# Varying a minibinder against a GyrI-like protein

The target is a GyrI-like small molecule binding domain-containing protein from Streptosporangiales: MKQIHRDLYVATTTPRLIDVPDLPCLMLDGSGAPSGEPYLDAVAALYGVAYAVRAELKPVMTYSVAPLEGLWDGDPDDLSSMRWTALIPQPARVDAALVERAVETVRRKRPGTRLDGLRLGTMSEGRSAQILHKGPFAEEPATVKTLMEFITGQGLSLAGRHHEIYLSDFRRAAPEKLRTIIRYPVR

The starting design is a helical minibinder of 92 residues: GMTDKEIFEALIKELKSAIENKTESETALFHRLMQIGNALDRNKEELKDLYPEYKEAAALFVEKSGDKEAAAKIRKMEPMSDILDALVDALV

This is the structural model for those sequences.
Amino acid sequence: MKQIHRDLYVATTTPRLIDVPDLPCLMLDGSGAPSGEPYLDAVAALYGVAYAVRAELKPVMTYSVAPLEGLWDGDPDDLSSMRWTALIPQPARVDAALVERAVETVRRKRPGTRLDGLRLGTMSEGRSAQILHKGPFAEEPATVKTLMEFITGQGLSLAGRHHEIYLSDFRRAAPEKLRTIIRYPVR
Amino acid sequence: GMTDKEIFEALIKELKSAIENKTESETALFHRLMQIGNALDRNKEELKDLYPEYKEAAALFVEKSGDKEAAAKIRKMEPMSDILDALVDALV
Repeated sequence: MKQIHRDLYVATTTPRLIDVPDLPCLMLDGSGAPSGEPYLDAVAALYGVAYAVRAELKPVMTYSVAPLEGLWDGDPDDLSSMRWTALIPQPARVDAALVERAVETVRRKRPGTRLDGLRLGTMSEGRSAQILHKGPFAEEPATVKTLMEFITGQGLSLAGRHHEIYLSDFRRAAPEKLRTIIRYPVR
Repeated sequence: GMTDKEIFEALIKELKSAIENKTESETALFHRLMQIGNALDRNKEELKDLYPEYKEAAALFVEKSGDKEAAAKIRKMEPMSDILDALVDALV
């Protein structure tokens, strides 16, 4: 398994600081609610390309596709106003040429897939604060408040976007069983 | 509280029911399949006992989406990585 930085995916309900290395990521931008078709179509496209990349790399390496992540902007009280980047981190070996071939493979197999703007980019967060959120997304404000109090108590301020890592995002699954890492870059 | 294995077992059962009863869109069900399968593949040592039930959910989904040949192939596979590749190939 290629380096996934397992420590980035370990969190508890006690907030902590971490150092996030620069990560190559498949990325796709959009807007609208996370329950809306634009977001669901973007995620389907990301998985399609991520697994096409993995299939091409199988002769030289084996790895598990990383959890889906999201960078979110907008008013959390008006989900239809949200702007987002959906992303999946990639092994360091993955380069733009490989991703371009994977995108073309998916386009040929499934011409209707939402591929415009899908790219390999670099997520650069560095020093960050994170916390595990257990439960429904609607309960995140309390968890975010805890994380913000921690950041302030450390003498730090926000340096980036609201970042979510979906350890168990299953739409209609039992909401109390959802597990999401909430992260903010800090300085 | 529930163990991770118990959580994922419950999630797979709920997903199979949603597939059987068509209570969600095909894209939403695909999203759930990928989230669960990806998590199982990342946690092989802890969760590999769930692979057969996940495999049946994936095959059922592909079958309900109209590709009986892909569903039959998925049912014969054992490694999670092969199952996930076949699922994506059938739908993407």

The site on the target includes a largely nonpolar helical face (L40, V43, A44, Y47 and Y51), the basic residues R54, K58, K109 and R110, and loops spanning Y63 to L68 and L167 to A174. The binder meets it mainly with helices 1, 2 and 5. Every verdict on binding here, like every structure, is computed rather than measured. Each variant is compared with the parent, meaning the best design so far.

1. In binder helix 1, L11 rests against the target's F170 and A173. What follows from L to K at position 11? The modelled interface deteriorates sharply, and leucine stays. The variant cannot be placed reliably on the target, so its contacts are unknown. A positive charge may be unwelcome near a stretch of the target that already carries R172 and K177.

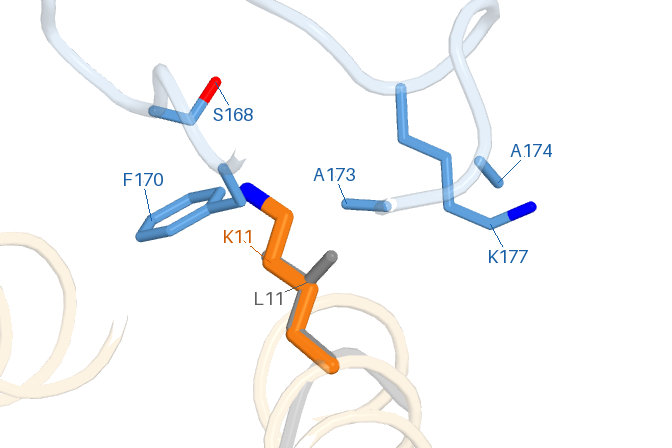
L to K at position 11, overlaid on the parent's pose near target F170, A173 and K177, with the old side chain gray, the new one orange and target residues blue. In every panel, a dashed line is a polar contact in that particular model; the discussion ignores those that don't recur across predictions.

2. The binder's N38, in helix 2, hydrogen-bonds to target Y51. How does N to Y at position 38 fare? It scores far below the parent and is dropped. No trustworthy arrangement of the complex emerges, but a plausible explanation is that the ring is too bulky for a space that suits a small amide.

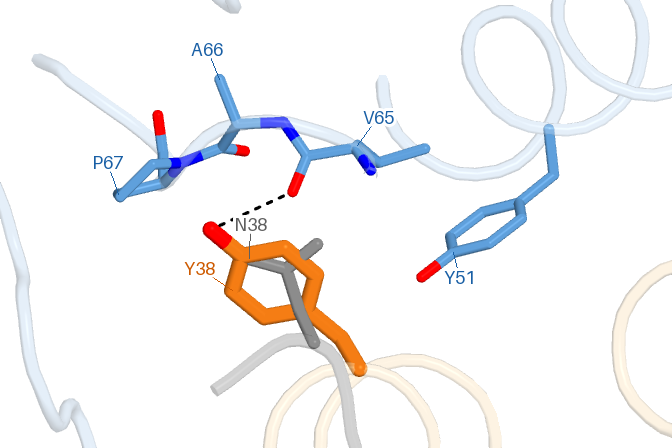
N to Y at position 38, with target Y51, V65, A66 and P67.

3. What about F to D at position 30, where the ring on binder helix 2 lies against target A44? This mutation is expected to hurt, so phenylalanine remains. Aspartate only grazes A44, and binder V92 loses target G48, although binder N38 and A39 pick up contacts. A short, charged side chain probably covers this nonpolar surface poorly.

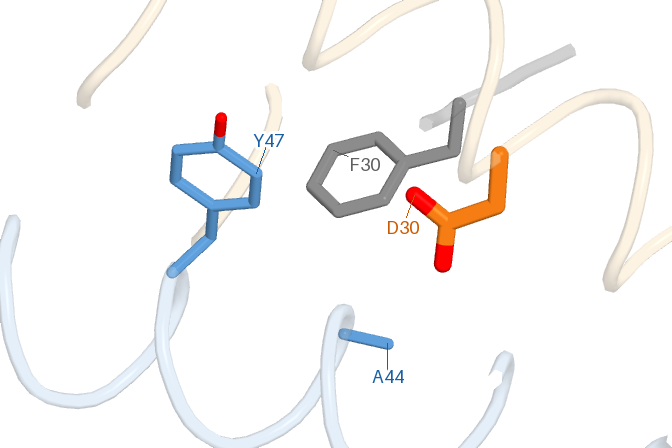
F to D at position 30, with target A44 and Y47.

4. On binder helix 5, V88 leans on target Y51. Does V to S at position 88 matter? It does: the variant scores below the parent and is set aside. Serine still touches Y51, and binder L91 gains packing with target R110, but the hydrogen bond from binder N38 to Y51 disappears. Valine's methyl groups likely suit the aromatic ring better than a small polar group does.

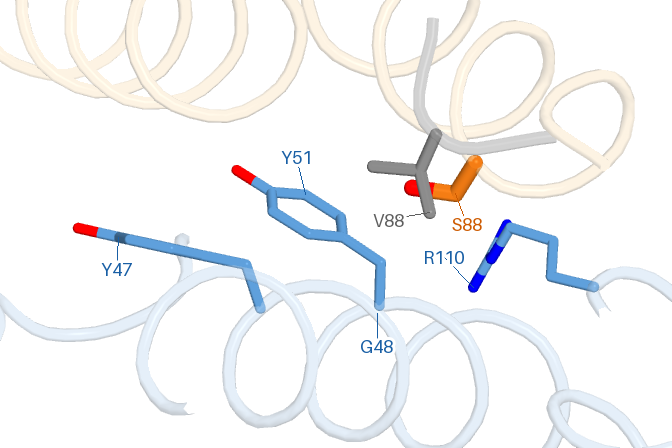
V to S at position 88, with target Y47, G48, Y51 and R110.

5. Return to binder F30 and its contact with target A44. What does F to I at position 30 do? The modelled interface deteriorates, leaving the parent in place. Isoleucine loses A44 and merely brushes target R110. Hydrophobicity alone seems insufficient here, and the ring's reach or flat shape may be what counts.

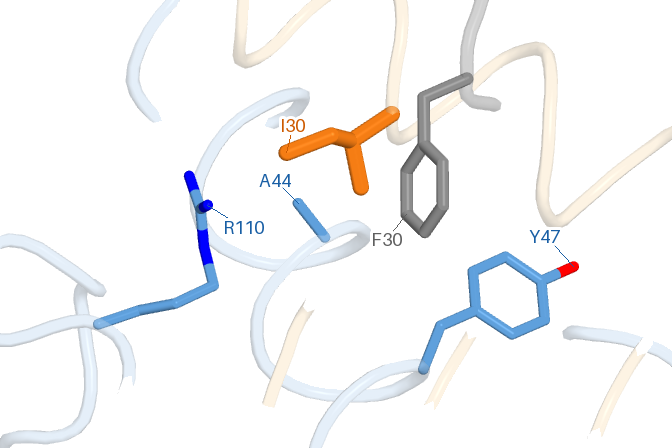
F to I at position 30, with target A44, Y47 and R110.

6. Next along binder helix 2, H31 sits against target L40 and V43. What comes of H to V at position 31? The modelled interface improves greatly, and this variant becomes the parent. Valine keeps both contacts and adds target A44. Elsewhere, binder N38 meets target Y47, and the backbone of binder L91 loses its hydrogen bond to target R110. A compact hydrocarbon probably fits this aliphatic patch better than a polar imidazole, which is costly to remove from water.

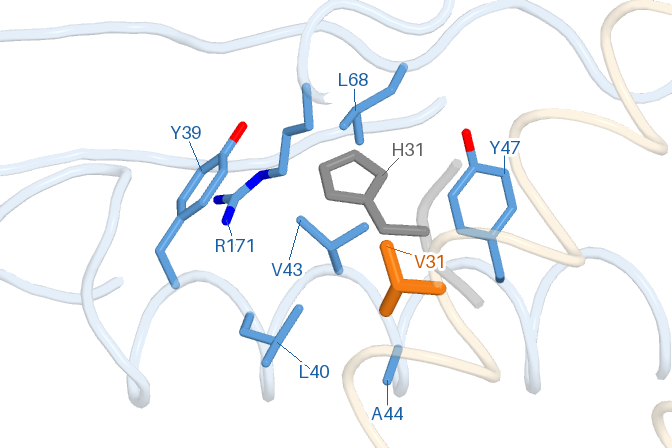
H to V at position 31, with target residues including L40, V43, A44 and Y47.

7. In this parent, binder L11 touches target R172 and A173. How does L to Q at position 11 compare? The two score about the same, and leucine is retained. Glutamine makes only glancing contact with target F170 through A173. Close packing here therefore seems dispensable, which points to charge as lysine's problem, though lysine was tried in a different parent.

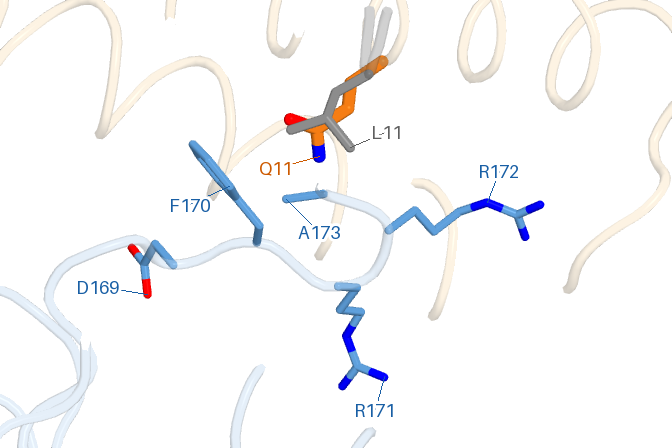
L to Q at position 11, with the target loop from D169 to A173.

8. Near the end of binder helix 5, L91 lies against target R110. What is the effect of L to F at position 91? The prediction hardly moves, so the parent stands. Phenylalanine keeps the packing, and its backbone hydrogen-bonds to R110. Binder R42 also bonds to the backbone of target V65, while binder N38 leaves target Y47. These changes may be minor, or may offset one another.

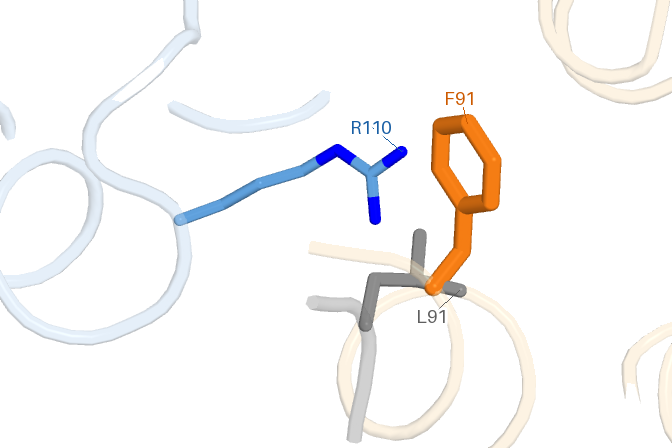
L to F at position 91, with target R110.

9. And L to H at position 91, replacing the same leucine beside target R110? This variant scores about level with the parent and is not kept. Histidine's backbone bonds to R110, but the packing is gone, as is a bond from the backbone of binder M2 to target K177. The hydrogen bond to R110 appears to be no guarantee of a gain.

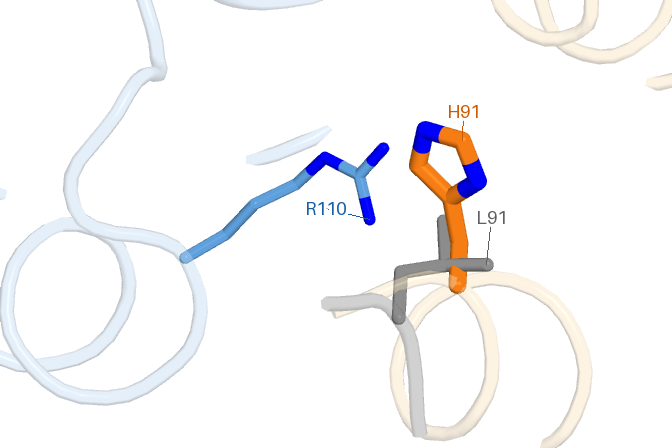
L to H at position 91, with target R110.

10. With binder L91 still resting on target R110, where does L to Y at position 91 land? It scores above the parent and is carried forward. Tyrosine has both the packing and the backbone hydrogen bond to R110. In addition, binder E26 forms a salt bridge with R110, and binder N38 trades target Y47 for V65 and the backbone of A66. Aromatic rings pair well with arginine, but phenylalanine makes the same direct contacts without benefit. The advantage may lie in the shifts elsewhere, since the contacts show no specific role for the hydroxyl.

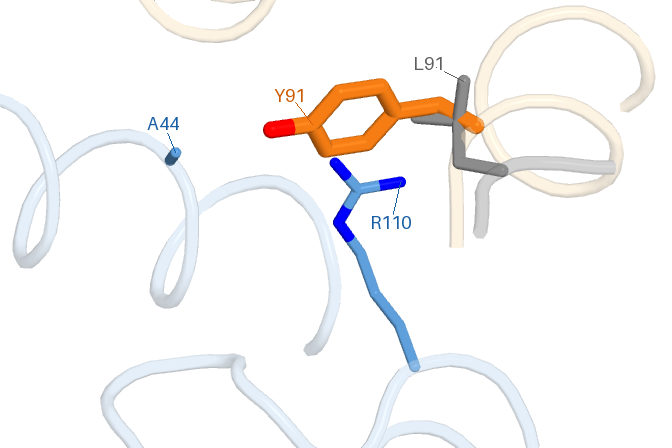
L to Y at position 91, with target A44 and R110.

11. Binder D82, in helix 5, forms a salt bridge with target K58. What happens with D to Y at position 82? The modelled interface is about as good as before, and aspartate stays. Tyrosine finds no lasting partner, while binder N38 exchanges its bonds to the target backbone for packing on Y51. The lost salt bridge probably contributes little, perhaps because binder D85 can also pair with K58.

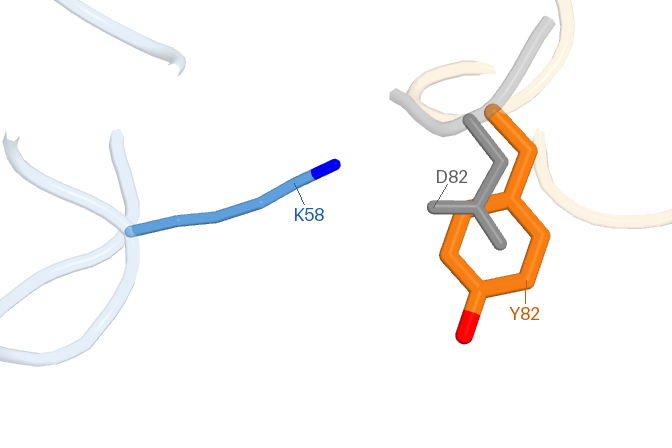
D to Y at position 82, with target K58.

12. Binder L11 now contacts target F170 and A173. Does L to Y at position 11 change the picture? It is expected to make little difference and is not adopted. Tyrosine touches the same two residues, suggesting that this position has room for uncharged side chains of quite different shapes.

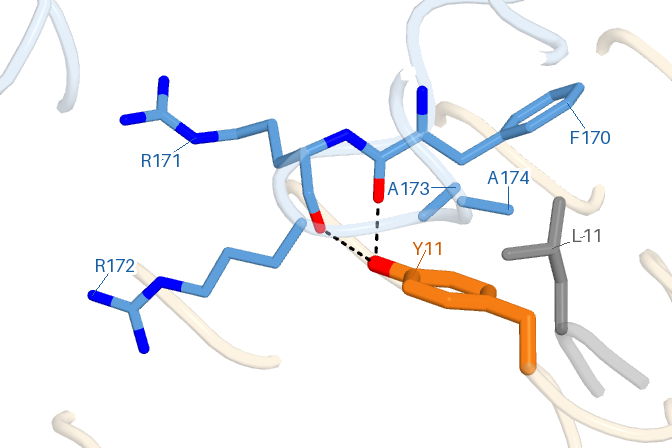
L to Y at position 11, with the target loop from F170 to A174.

13. On binder helix 2, R42 hydrogen-bonds to the backbone of target V65 and lies against P67. What does R to S at position 42 bring? The variant roughly ties with the parent, which is kept. Serine only skims target K2, S64 and V65, and binder N38 again gives up bonds to the target backbone and settles against Y51. Arginine's contacts with this loop appear to carry little weight.

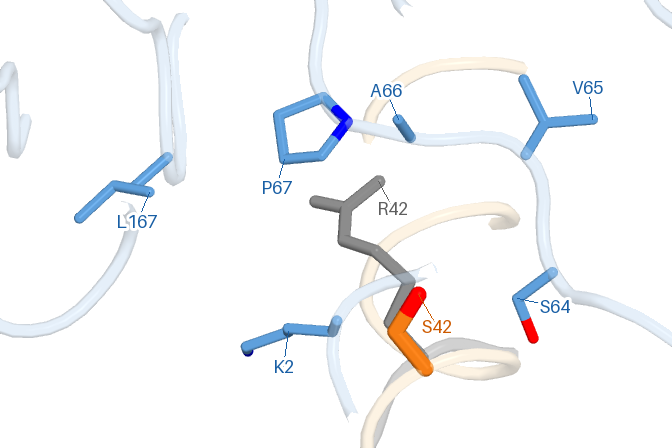
R to S at position 42, with target residues including K2, S64, V65 and P67.

14. In the binder's opening loop, M2 makes faint contact with target K177. How does M to Q at position 2 turn out? The prediction is essentially unchanged, and methionine remains. Glutamine touches K177 just as lightly, so the position is probably too peripheral for this swap to matter.

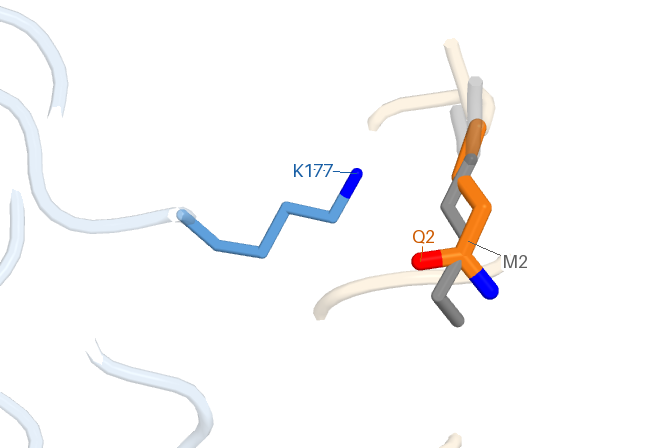
M to Q at position 2, with target K177.

15. Binder Q35, in helix 2, touches target Y47 and D169 and hydrogen-bonds to the latter. What results from Q to M at position 35? The mutation is expected to help, and it joins V31 and Y91 in the new parent. Methionine gives up the hydrogen bond but nestles among target Y47, L68, Y166, D169 and F170. In binder helix 1, F8 and L11 leave target F170 for S168 and D169, respectively. A flexible, nonpolar chain likely suits this aromatic-rich pocket better than an amide.

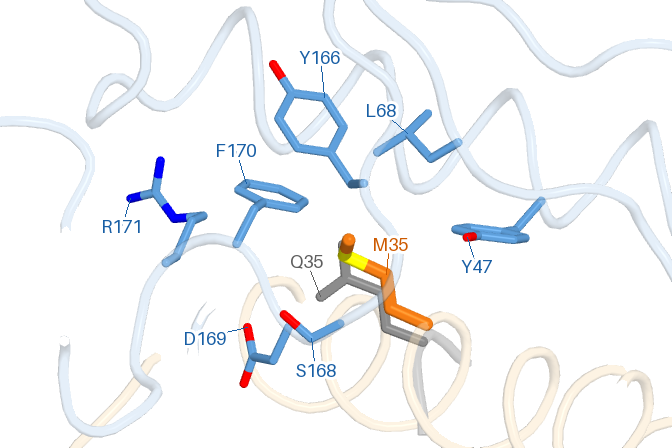
Q to M at position 35, with target residues including Y47, L68, Y166, D169 and F170.

16. By now, binder F30 covers both target A44 and Y47. What becomes of the interface with F to S at position 30? It deteriorates in the model, so the ring is retained. Serine has no stable contact with the target, binder E26 loses its salt bridge to target R110, and binder M35 loses target Y166. Together with aspartate and isoleucine, this suggests that the large ring supplies packing that smaller side chains cannot.

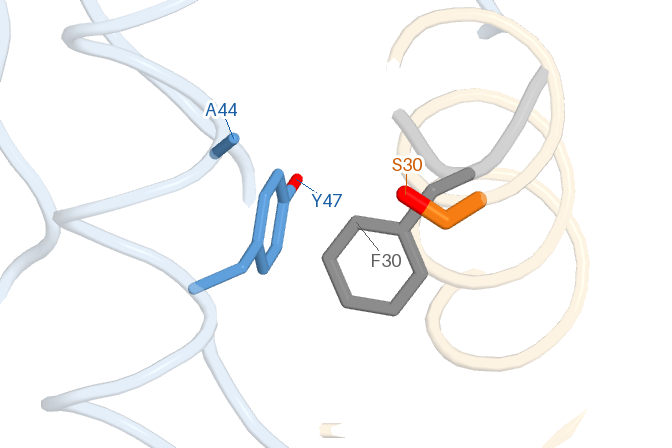
F to S at position 30, with target A44 and Y47.

17. Binder M35 is surrounded by target Y47, L68, Y166, D169 and F170. How does M to Y at position 35 perform? It scores below the parent, and methionine stays. Tyrosine lies along target L167, S168 and D169 and hydrogen-bonds to their backbone, but loses L68 and the aromatic partners. Binder F30 also loses target Y47. The rigid ring probably cannot follow methionine into the pocket, and the new hydrogen bonds seem not to compensate.

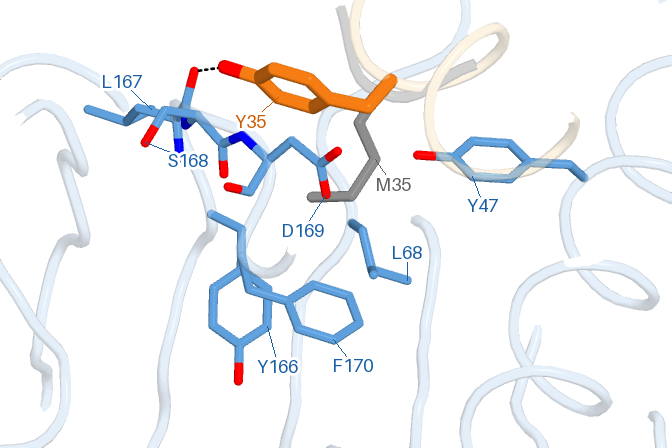
M to Y at position 35, with target Y47, L68 and Y166 through F170.

The best design overall carries H to V at position 31, Q to M at position 35 and L to Y at position 91. It scores far above the start, and its interface is predicted with confidence: GMTDKEIFEALIKELKSAIENKTESETALFVRLMMIGNALDRNKEELKDLYPEYKEAAALFVEKSGDKEAAAKIRKMEPMSDILDALVDAYV

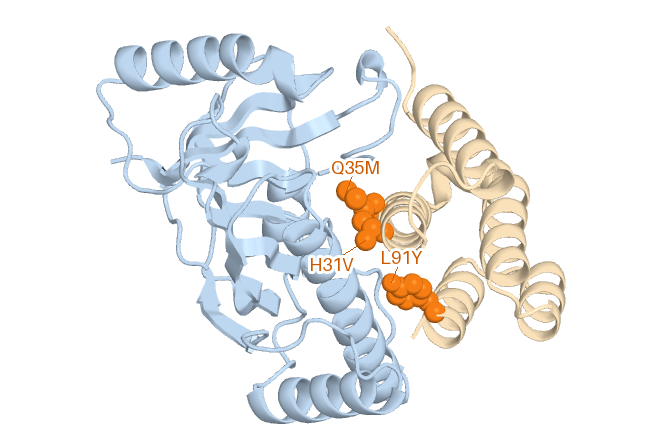
The whole final complex, with the target pale blue, the binder pale orange and the side chains that differ from the start as orange spheres.

The predictions favor a binder whose helix 2 presents a well-fitted nonpolar surface. That means a large aromatic ring at position 30 over target A44 and Y47, a compact hydrophobic residue at 31 against target L40, V43 and A44, and a flexible methionine at 35 among target Y47, L68, Y166 and F170. Beside target Y51, they favor a small amide at binder position 38 and a nonpolar side chain at 88. Beside target R110, tyrosine is the best of the residues tried at binder position 91.

Binder positions 2, 42 and 82 tolerate the mutations tried, and position 11 accepts leucine, glutamine or tyrosine. The predictions argue against lysine at 11, a bulky ring at 38, serine at 88, smaller side chains at 30, and trading the nonpolar packing at 35 for hydrogen bonds.